An arginine near the C-terminus of this bacterial cell division protein gave the site its most distinctive feature: its backbone paired with an antibody light-chain loop, while aromatic residues from the same loop lay against it.

Target sequence: MTTITIETVIDAPPELCFELALDVDAHAESAAFSGERVVEPGRLSGVLQLGDLLTFEGRHFGFRQRFTTRIIEVDRPRRFVDAMVRGTFKRLRHVHEFHPADTGTLMRDILELDGLLGFLLKRHMQWFIQTKQQHLKDIIERRAVRSG

Starting antibody Fv: VH: QVQLTESGPGLVAPSQSLSITCTVSGFSLSDSIMHWVRQPPGKGLEWLVVIFRDGDTLYNSALKSRLSISKDNSKSQVFLKMNSLQTDDTAMYYCARGLSMAYWGQGTTLTVSS VL: DIELTQSPATLSVTPGDSVSLSCRASQSVRILFHWYQQKSHESPRLLIKYANQLQSGIPSRFSGSGSGTDFTLSINSVETEDFGMYFCQQSHFVPLTFGGGTKLEIK

Co-folded model of the target and the binder:
């Protein structure tokens, strides 16, 4: 039983944060630093809905991995949950929460996995999610202001 | 406690350049959106520029050719430069934090006069 | 540029009255819209962010509503400390723009 929690403050309203956190293009852009890309099966574009699949393919620890997740809960604009249906972990559940905050939104990511993680793998996952969510923050804050 | 403090030259002659500094405390500049806004005496508010967390910027196009924003995260400072000053640049200059501009400095007065 | 038209220009009231201030945007700004108070010789103070969210430390007698193009700031039972200027502001399109203001003054 391993839990990883990452919190990110985003200077945008919860509704926009929620919308873009489910946007496939924003997901792809936020993970681009790692070389991951969105592939089949699942959505290749648009906004994820309840029951939708999303598949990433990328390299971790020197070899290619593919992960497929499904959106299993949606409570707009406060919360959604995705769960791994194909990938490295038997059971991985990712809770996304969006709380109003003093200057915008507190986005909380809670990853829940079965079993114990080794120290290096846990640190890698924490770094990866934290980095991805910092990129997503930048995407959301930029899209809150449109050039005219 | 969040605090923003502007400092600048006060009085400058026409055609010269302005440099104003916003010094911040009580929050991380590296995680923040920052703006410059001005208010001519007795008039409304005019937005000048925003700098995002990653250093990217958007300018008011009417003033873009004369404005430059930068920041130094390690010193907790945001800088505004404005070239080719004219008398109608006389205003109170504010820095503000956040997309909603939740926190403002007290402002610094710039007077452009011969 | 997005024009924000505030009305009325001046609102004269007695403490205890309830009032509404209007702001209309020339095109939709969704909910990226904010309200500020500015008293004489002071910096603007954020009251309402994202159309309807009360800023921390602001009294609950202030509230905001609207989305898109039409926005309202309401003050339930005006207090003597509430007199001053009120500005609306949109943060959706560059340049970010402010309304011309509504002066709330004692009758």
């Amino acid at each position: 039983m391993t839990t990883i929690t990452i919190e990110t403050v985003i200077d945008a309203p919860p509704e926009l944060c929620f919308e873009l956190a489910l946007d496939v293009d924003a997901h792809a852009e936020s993970a681009a630093f790692s070389g991951e890309r969105v592939v089949e099966p699942g959505r290749l574009s648009g906004v994820l809905q309840l029951g939708d699949l999303l598949t990433f393919e990328g390299r971790h620890f020197g070899f290619r991995q593919r992960f497929t997740t499904r959106i299993i809960e949606v409570d707009r604009p406060r919360r959604f949950v995705d769960a791994m249906v194909r990938g490295t972990f038997k059971r991985l559940r990712h809770v996304h929460e969006f709380h109003p905050a003093d200057t915008g939104t507190l986005m909380r990511d809670i990853l829940e996995l079965d079993g114990l993680l080794g120290f290096l793998l846990k640190r890698h996952m924490q770094w990866f999610i934290q980095t991805k969510q910092q990129h997503l923050k930048d995407i959301i804050e930029r899209r809150a202001v449109r050039s005219g | 406690q969040v605090q923003l403090t502007e400092s600048g030259p006060g009085l400058v002659a026409p055609s010269q350049s302005l440099s104003i500094t916003c010094t911040v405390s009580g929050f991380s500049l590296s995680d923040s959106i920052m703006h410059w806004v001005r208010q001519p005496p007795g008039k409304g508010l005019e937005w000048l520029v925003v700098i995002f967390r990653d250093g990217d910027t958007l300018y008011n196009s009417a003033l873009k050719s004369r404005l430059s924003i930068s920041k130094d995260n390690s010193k907790s400072q945001v800088f505004l430069k404005m070239n080719s000053l004219q008398t109608d640049d006389t205003a109170m200059y504010y820095c503000a934090r956040g997309l909603s501009m939740a926190y403002w400095g007290q402002g610094t007065t710039l007077t452009v006069s011969s | 540029d997005i024009e924000l038209t505030q009305s009325p220009a001046t609102l004269s009231v007695t403490p205890g009255d309830s009032v509404s201030l209007s702001c209309r945007a020339s095109q939709s700004v969704r909910i990226l819209f904010h309200w500020y108070q500015q008293k004489s010789h002071e910096s603007p103070r954020l009251l309402i962010k994202y159309a309807n969210q009360l800023q921390s430390g602001i009294p609950s007698r202030f509230s905001g509503s609207g989305s898109g193009t039409d926005f309202t700031l309401s003050i339930n039972s005006v207090e003597t400390e509430d007199f001053g200027m009120y500005f609306c502001q949109q943060s959706h399109f560059v340049p970010l723009t402010f309304g011309g203001g509504t002066k709330l003054e004692i009758k």

Every structure and outcome here reflects a computed prediction of the interface, not a laboratory measurement. Numbering runs sequentially along each chain rather than by an antibody scheme. Binder residues are marked heavy or light, and unmarked residues belong to the target.

That arginine, Arg146, formed backbone hydrogen bonds with light His92 and light Val94 in CDR-L3. CDR-H2 faced the charged helix carrying Lys137, Asp138, Glu141 and Arg142. Light Ile31, light Leu32 and light Tyr50 gathered around Pro13, and CDR-H3 reached the loops holding Asp11 and Asp102.

The first trial made heavy F52Q+G98K. Benchmarked against the starting design, the variant ranked lower for predicted binding. Heavy Phe52 in CDR-H2 had rested on Arg142 and Val145, whereas glutamine kept only Arg142. Heavy Lys98 in CDR-H3 packed against Asp11, which glycine had only grazed, but heavy Ile33 lost its contacts with Asp11 and Glu141. Removing a ring from a partly hydrophobic surface was a plausible cost, though the two substitutions were not separated. Neither was kept.

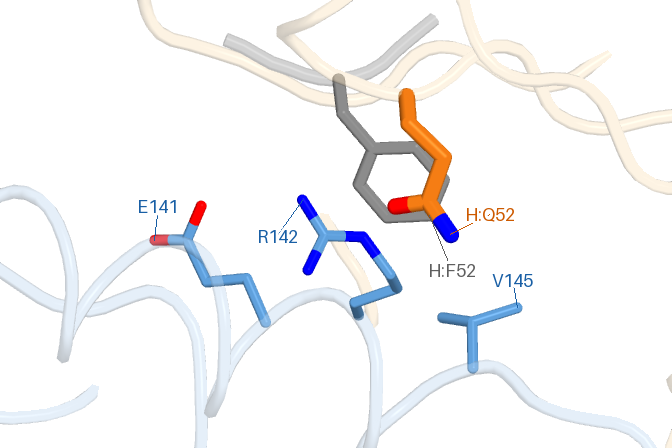
Heavy F52Q beside Glu141, Arg142 and Val145, with the old side chain in gray, the new one in orange and target residues in blue. Throughout, dashed lines are the polar contacts of just the one model drawn; the discussion ignores those that don't recur across predictions.

With light I31V+L96R, the predicted affinity for the target fell sharply, and the starting design remained the current lead. Light Val31 in CDR-L1 still touched Pro13, as isoleucine had. Light Leu96 in CDR-L3 had brushed Val145, while arginine found no stable partner on the target. An unpaired charge near that hydrophobic residue may have been responsible, although the smaller valine could also have contributed.

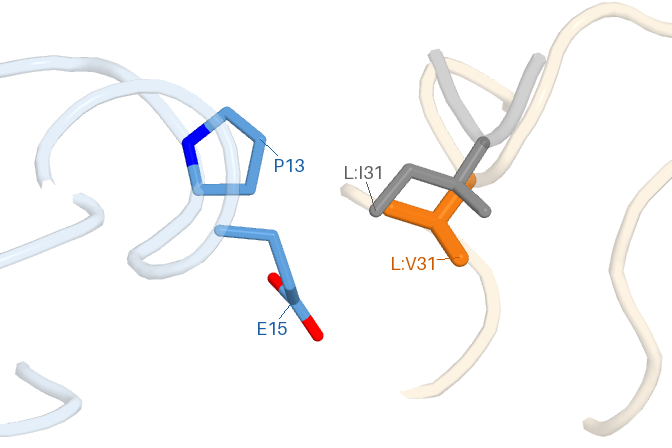
Light I31V beside Pro13 and Glu15.

With heavy G98R + light L32M installed, the antibody was predicted to be a superior binder, and it became the current lead. Heavy Arg98 packed against Asp11 and Thr103, spanning two target loops where glycine had offered almost nothing. Light Met32 in CDR-L1 retained leucine's contacts with Pro13 and Ala144. Nearby, Asp102 gained a salt bridge to framework light Lys49 and lost its hydrogen bond to heavy Tyr103. A long, positive side chain seemed suited to this acidic region, but the credit belonged to the pair.

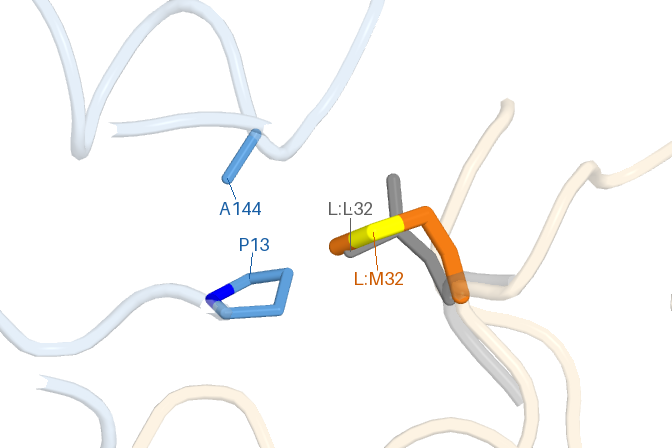
Light L32M beside Pro13 and Ala144.

The binder was next changed by heavy D56G. What followed for modelled binding was enhancement, and the substitution was carried forward. Heavy Asp56 in CDR-H2 had packed against Arg142 and formed a salt bridge with it, while glycine scarcely reached it. The contacts did not explain the gain. Since heavy Asp54 already paired with Arg142, a second carboxylate may have cost more to desolvate than it returned, or glycine may have eased the loop's turn.

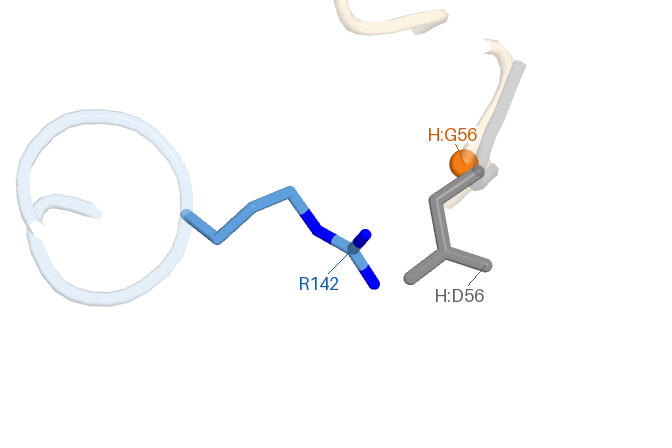
Heavy D56G beside Arg142.

Benchmarked against the current lead, the heavy R98Y + light Y50V variant ranked far lower for predicted binding and was dropped. Heavy Arg98 had contacted Asp11 and Thr103, and light Tyr50 in CDR-L2 had covered Ala12 and Pro13. The variant could not be placed reliably on the target, so its contacts were unknown. It gave up a charge near one patch and a ring at another, and either loss could have mattered.

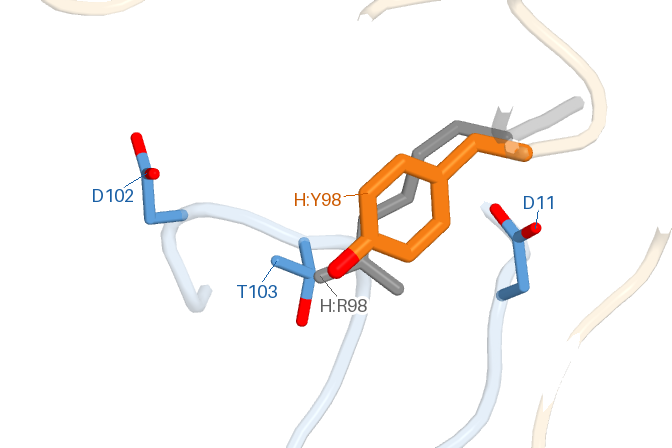
Heavy R98Y beside Asp11, Asp102 and Thr103.

With heavy F52T+D54L, computed affinity dropped steeply, and the current lead stood. In that design, heavy Phe52 lay against Glu141 and Arg142, and heavy Asp54 formed a salt bridge with Arg142 despite sitting near the like-charged Asp138. No dependable binding arrangement emerged for the variant. The pair probably deprived Arg142 of both its aromatic neighbour and its remaining acidic partner, outweighing any relief of repulsion.

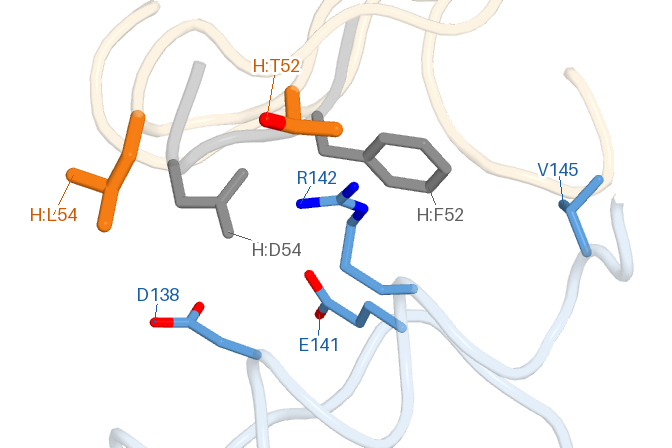
Heavy F52T+D54L, overlaid on the earlier design's pose, beside Asp138, Glu141, Arg142 and Val145.

With heavy R53E+L99Y installed, the antibody was expected to be a far inferior binder, and it was set aside. Heavy Arg53 in CDR-H2 had hydrogen-bonded to Gln134, leaned on Lys137 and formed a salt bridge with Asp138. Heavy Leu99 in CDR-H3 had bonded to Asp11 through its backbone. The variant's position was too uncertain to yield contacts. Reversing the charge beside Asp138 was the more obvious chemical liability, though the tyrosine's bulk could not be excluded.

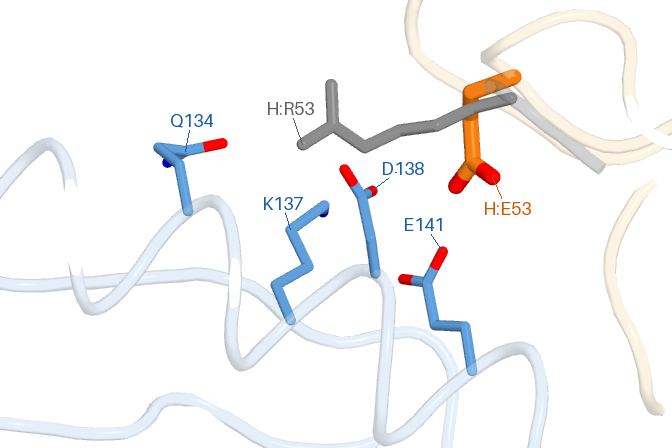
Heavy R53E, overlaid on the earlier design's pose, beside Gln134, Lys137, Asp138 and Glu141.

The next trial changed the binder by heavy L99F + light F93W. Predicted binding was impaired, so neither was retained. Heavy Phe99 kept the backbone bond to Asp11 and added packing against Ala144 and Val145. In CDR-L3, light Trp93 extended phenylalanine's contact with Arg146 to Ser147 and Gly148. However, the bond from heavy Arg53 to Gln134 disappeared, as did a salt bridge from heavy Asp31 to Lys137. The larger rings may have gained local contact by disturbing the fit along the helix.

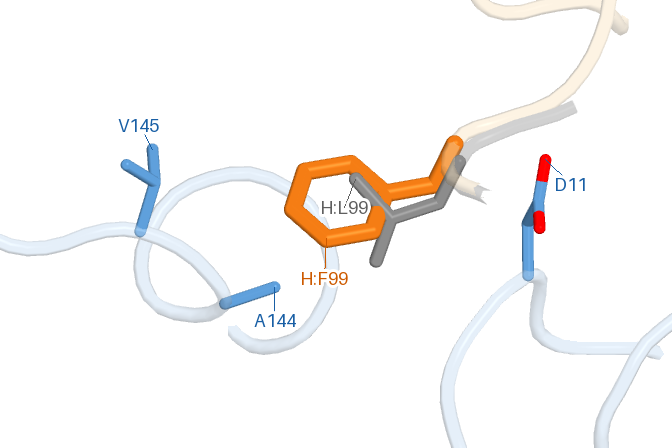
Heavy L99F beside Asp11, Ala144 and Val145.

Set against the current lead, the light Y50I variant ranked much lower for modelled binding and was discarded. Isoleucine still met Pro13 but lost tyrosine's contact with Ala12. Farther away, heavy Asp31 parted from Lys137 and light Phe93 from Arg146. Because this substitution came alone, the penalty was its own. Aromatic faces stack well on proline, and a branched aliphatic side chain was probably a poor replacement.

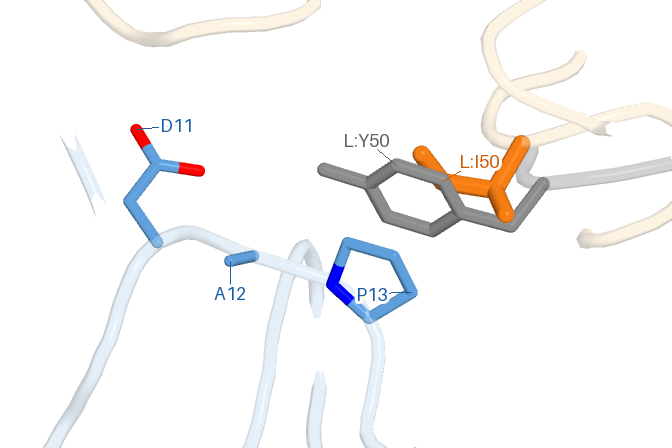
Light Y50I beside Asp11, Ala12 and Pro13.

With heavy F52W + light Q53R, predicted affinity rose, and both substitutions entered the current lead. Heavy Trp52 preserved the packing on Glu141 and Arg142, reached Val145 as heavy Leu58 left it, and hydrogen-bonded to the Glu141 backbone. An indole offers a broader face than phenylalanine and an NH donor, which plausibly suited the end of this helix. In CDR-L2, light Gln53 had only skimmed Pro14, whereas arginine settled against Pro100. Either change, or both, could have produced the gain.

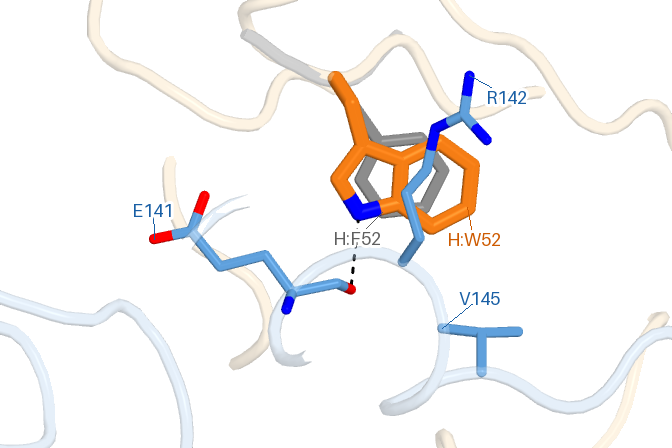
Heavy F52W beside Glu141, Arg142 and Val145.

With heavy G56R + light V94A in place, the antibody was modelled as a roughly equivalent binder, and the current lead was unchanged. Heavy Arg56 made more contact with Arg142 than glycine had, but brought two positive charges together. Light Ala94 lost valine's packing on Ser147 while keeping the backbone bond to Arg146. These effects may have been small or may have cancelled.

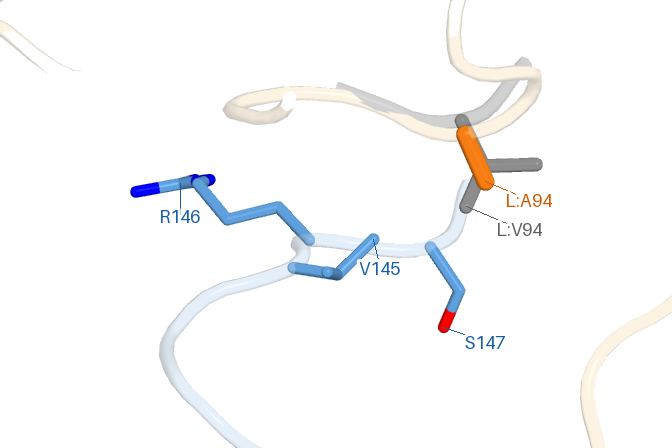
Light V94A beside Val145, Arg146 and Ser147.

The binder was then altered by heavy W52H + light S56Y. The computed result was weaker binding, and the pair was left behind. Histidine still touched Arg142 and Val145 but lost both tryptophan's packing and its hydrogen bond at Glu141. Light position 56 in CDR-L2 stayed at the fringe of Asp102 with either side chain, which pointed to the smaller heavy-chain ring as the likelier cause.

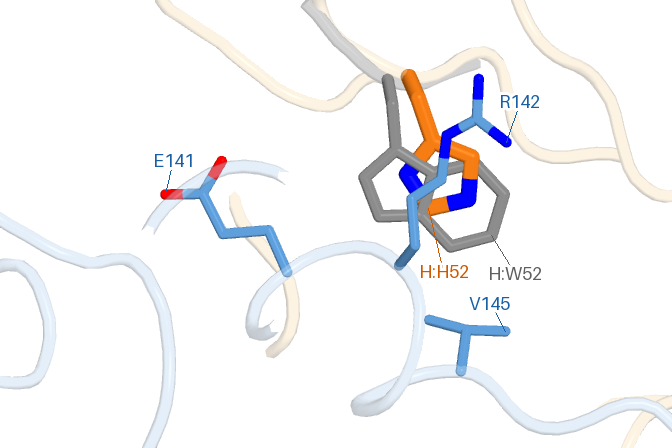
Heavy W52H beside Glu141, Arg142 and Val145.

Compared with the current lead, the light Y50F+S56I variant ranked about equally for predicted binding and was not adopted. Light Tyr50 by then contacted only Pro13, and phenylalanine covered both Ala12 and Pro13. Light Ile56 remained as marginal to Asp102 as serine had been. Together with the isoleucine trial at light 50, this suggested that the ring mattered there more than the hydroxyl.

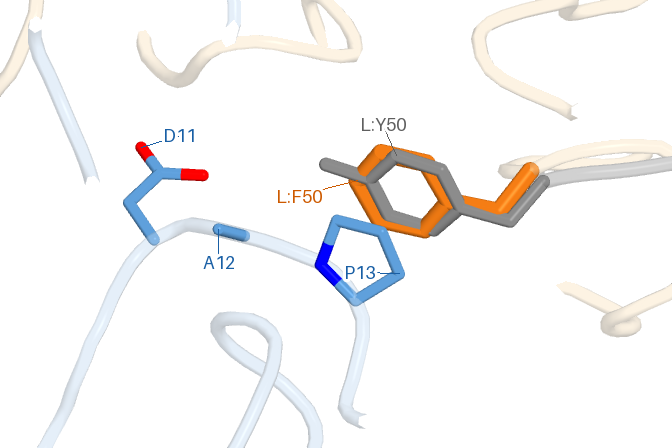
Light Y50F beside Asp11, Ala12 and Pro13.

With heavy L58Q, expected affinity fell, so leucine stayed. At this CDR-H2 position, glutamine exchanged packing against Ser147 for a hydrogen bond to it. Light Arg53 gained bonds to the backbones of Ala101 and Gly104, but heavy Trp52 lost its bond to Glu141 and heavy Arg53 its bond to Gln134. The new polar contacts apparently did not repay the loosened hold on the helix.

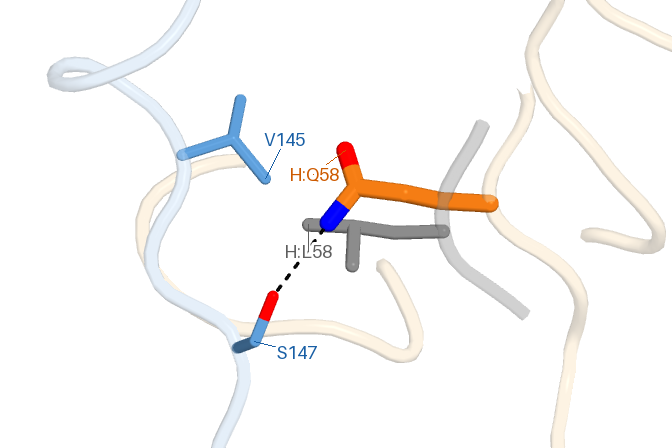
Heavy L58Q beside Val145 and Ser147.

With heavy Y103F + light H92F installed, the antibody was predicted to bind about as well as the current lead, which was retained. Heavy Tyr103 in CDR-H3 had only glanced off Asp102, and phenylalanine made no lasting contact. Light Phe92 reproduced histidine's packing and backbone bond at Arg146, consistent with a pairing that did not need the imidazole.

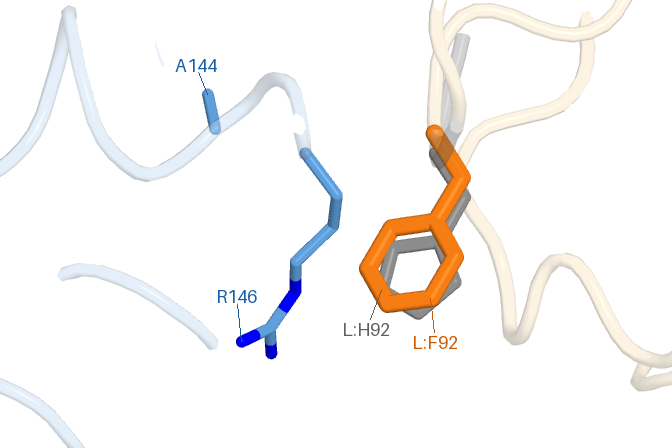
Light H92F beside Ala144 and Arg146.

The best design overall carried heavy F52W+D56G+G98R and light L32M+Q53R. It ranked far above the start for predicted binding, and its interface was modelled with confidence.

Final sequence: VH: QVQLTESGPGLVAPSQSLSITCTVSGFSLSDSIMHWVRQPPGKGLEWLVVIWRDGGTLYNSALKSRLSISKDNSKSQVFLKMNSLQTDDTAMYYCARRLSMAYWGQGTTLTVSS VL: DIELTQSPATLSVTPGDSVSLSCRASQSVRIMFHWYQQKSHESPRLLIKYANRLQSGIPSRFSGSGSGTDFTLSINSVETEDFGMYFCQQSHFVPLTFGGGTKLEIK

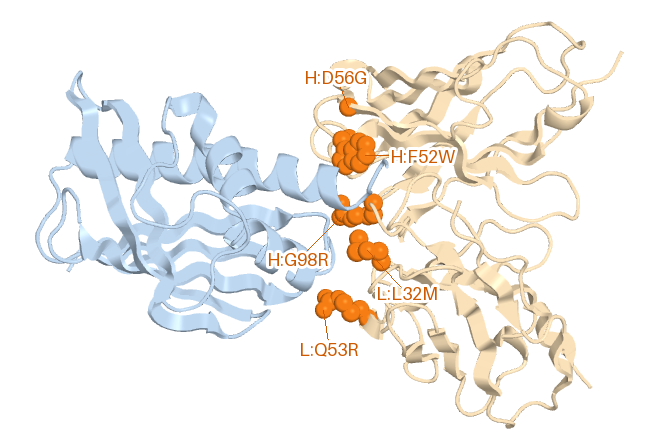
The whole final complex, with the target in pale blue, the binder in pale orange and side chains that differ from the start as orange spheres.

Along the charged helix, the predictions favored a large aromatic at heavy 52, preferably tryptophan, with heavy Arg53 facing Asp138 and heavy Asp54 facing Arg142. They also favored heavy Arg98 between Asp11 and Thr103, light Met32 against Pro13 and Ala144, and light Arg53 at Pro100. All of these preferences came from paired substitutions. Single substitutions gave firmer support for glycine over aspartate at heavy 56, leucine over glutamine at heavy 58, and tyrosine over isoleucine at light 50, where phenylalanine also appeared to serve. The backbone pairing with Arg146 tolerated the side-chain changes tried at light 92 and light 94.

The predictions disfavored variants that removed the ring over Pro13, shrank heavy 52, reversed the charge at heavy 53, put arginine at light 96 or placed bulky aromatics at heavy 99. Extra contacts alone were a poor guide: the best-ranked designs kept the Pro13 patch covered, CDR-H2 seated on the helix and CDR-L3 paired with Arg146.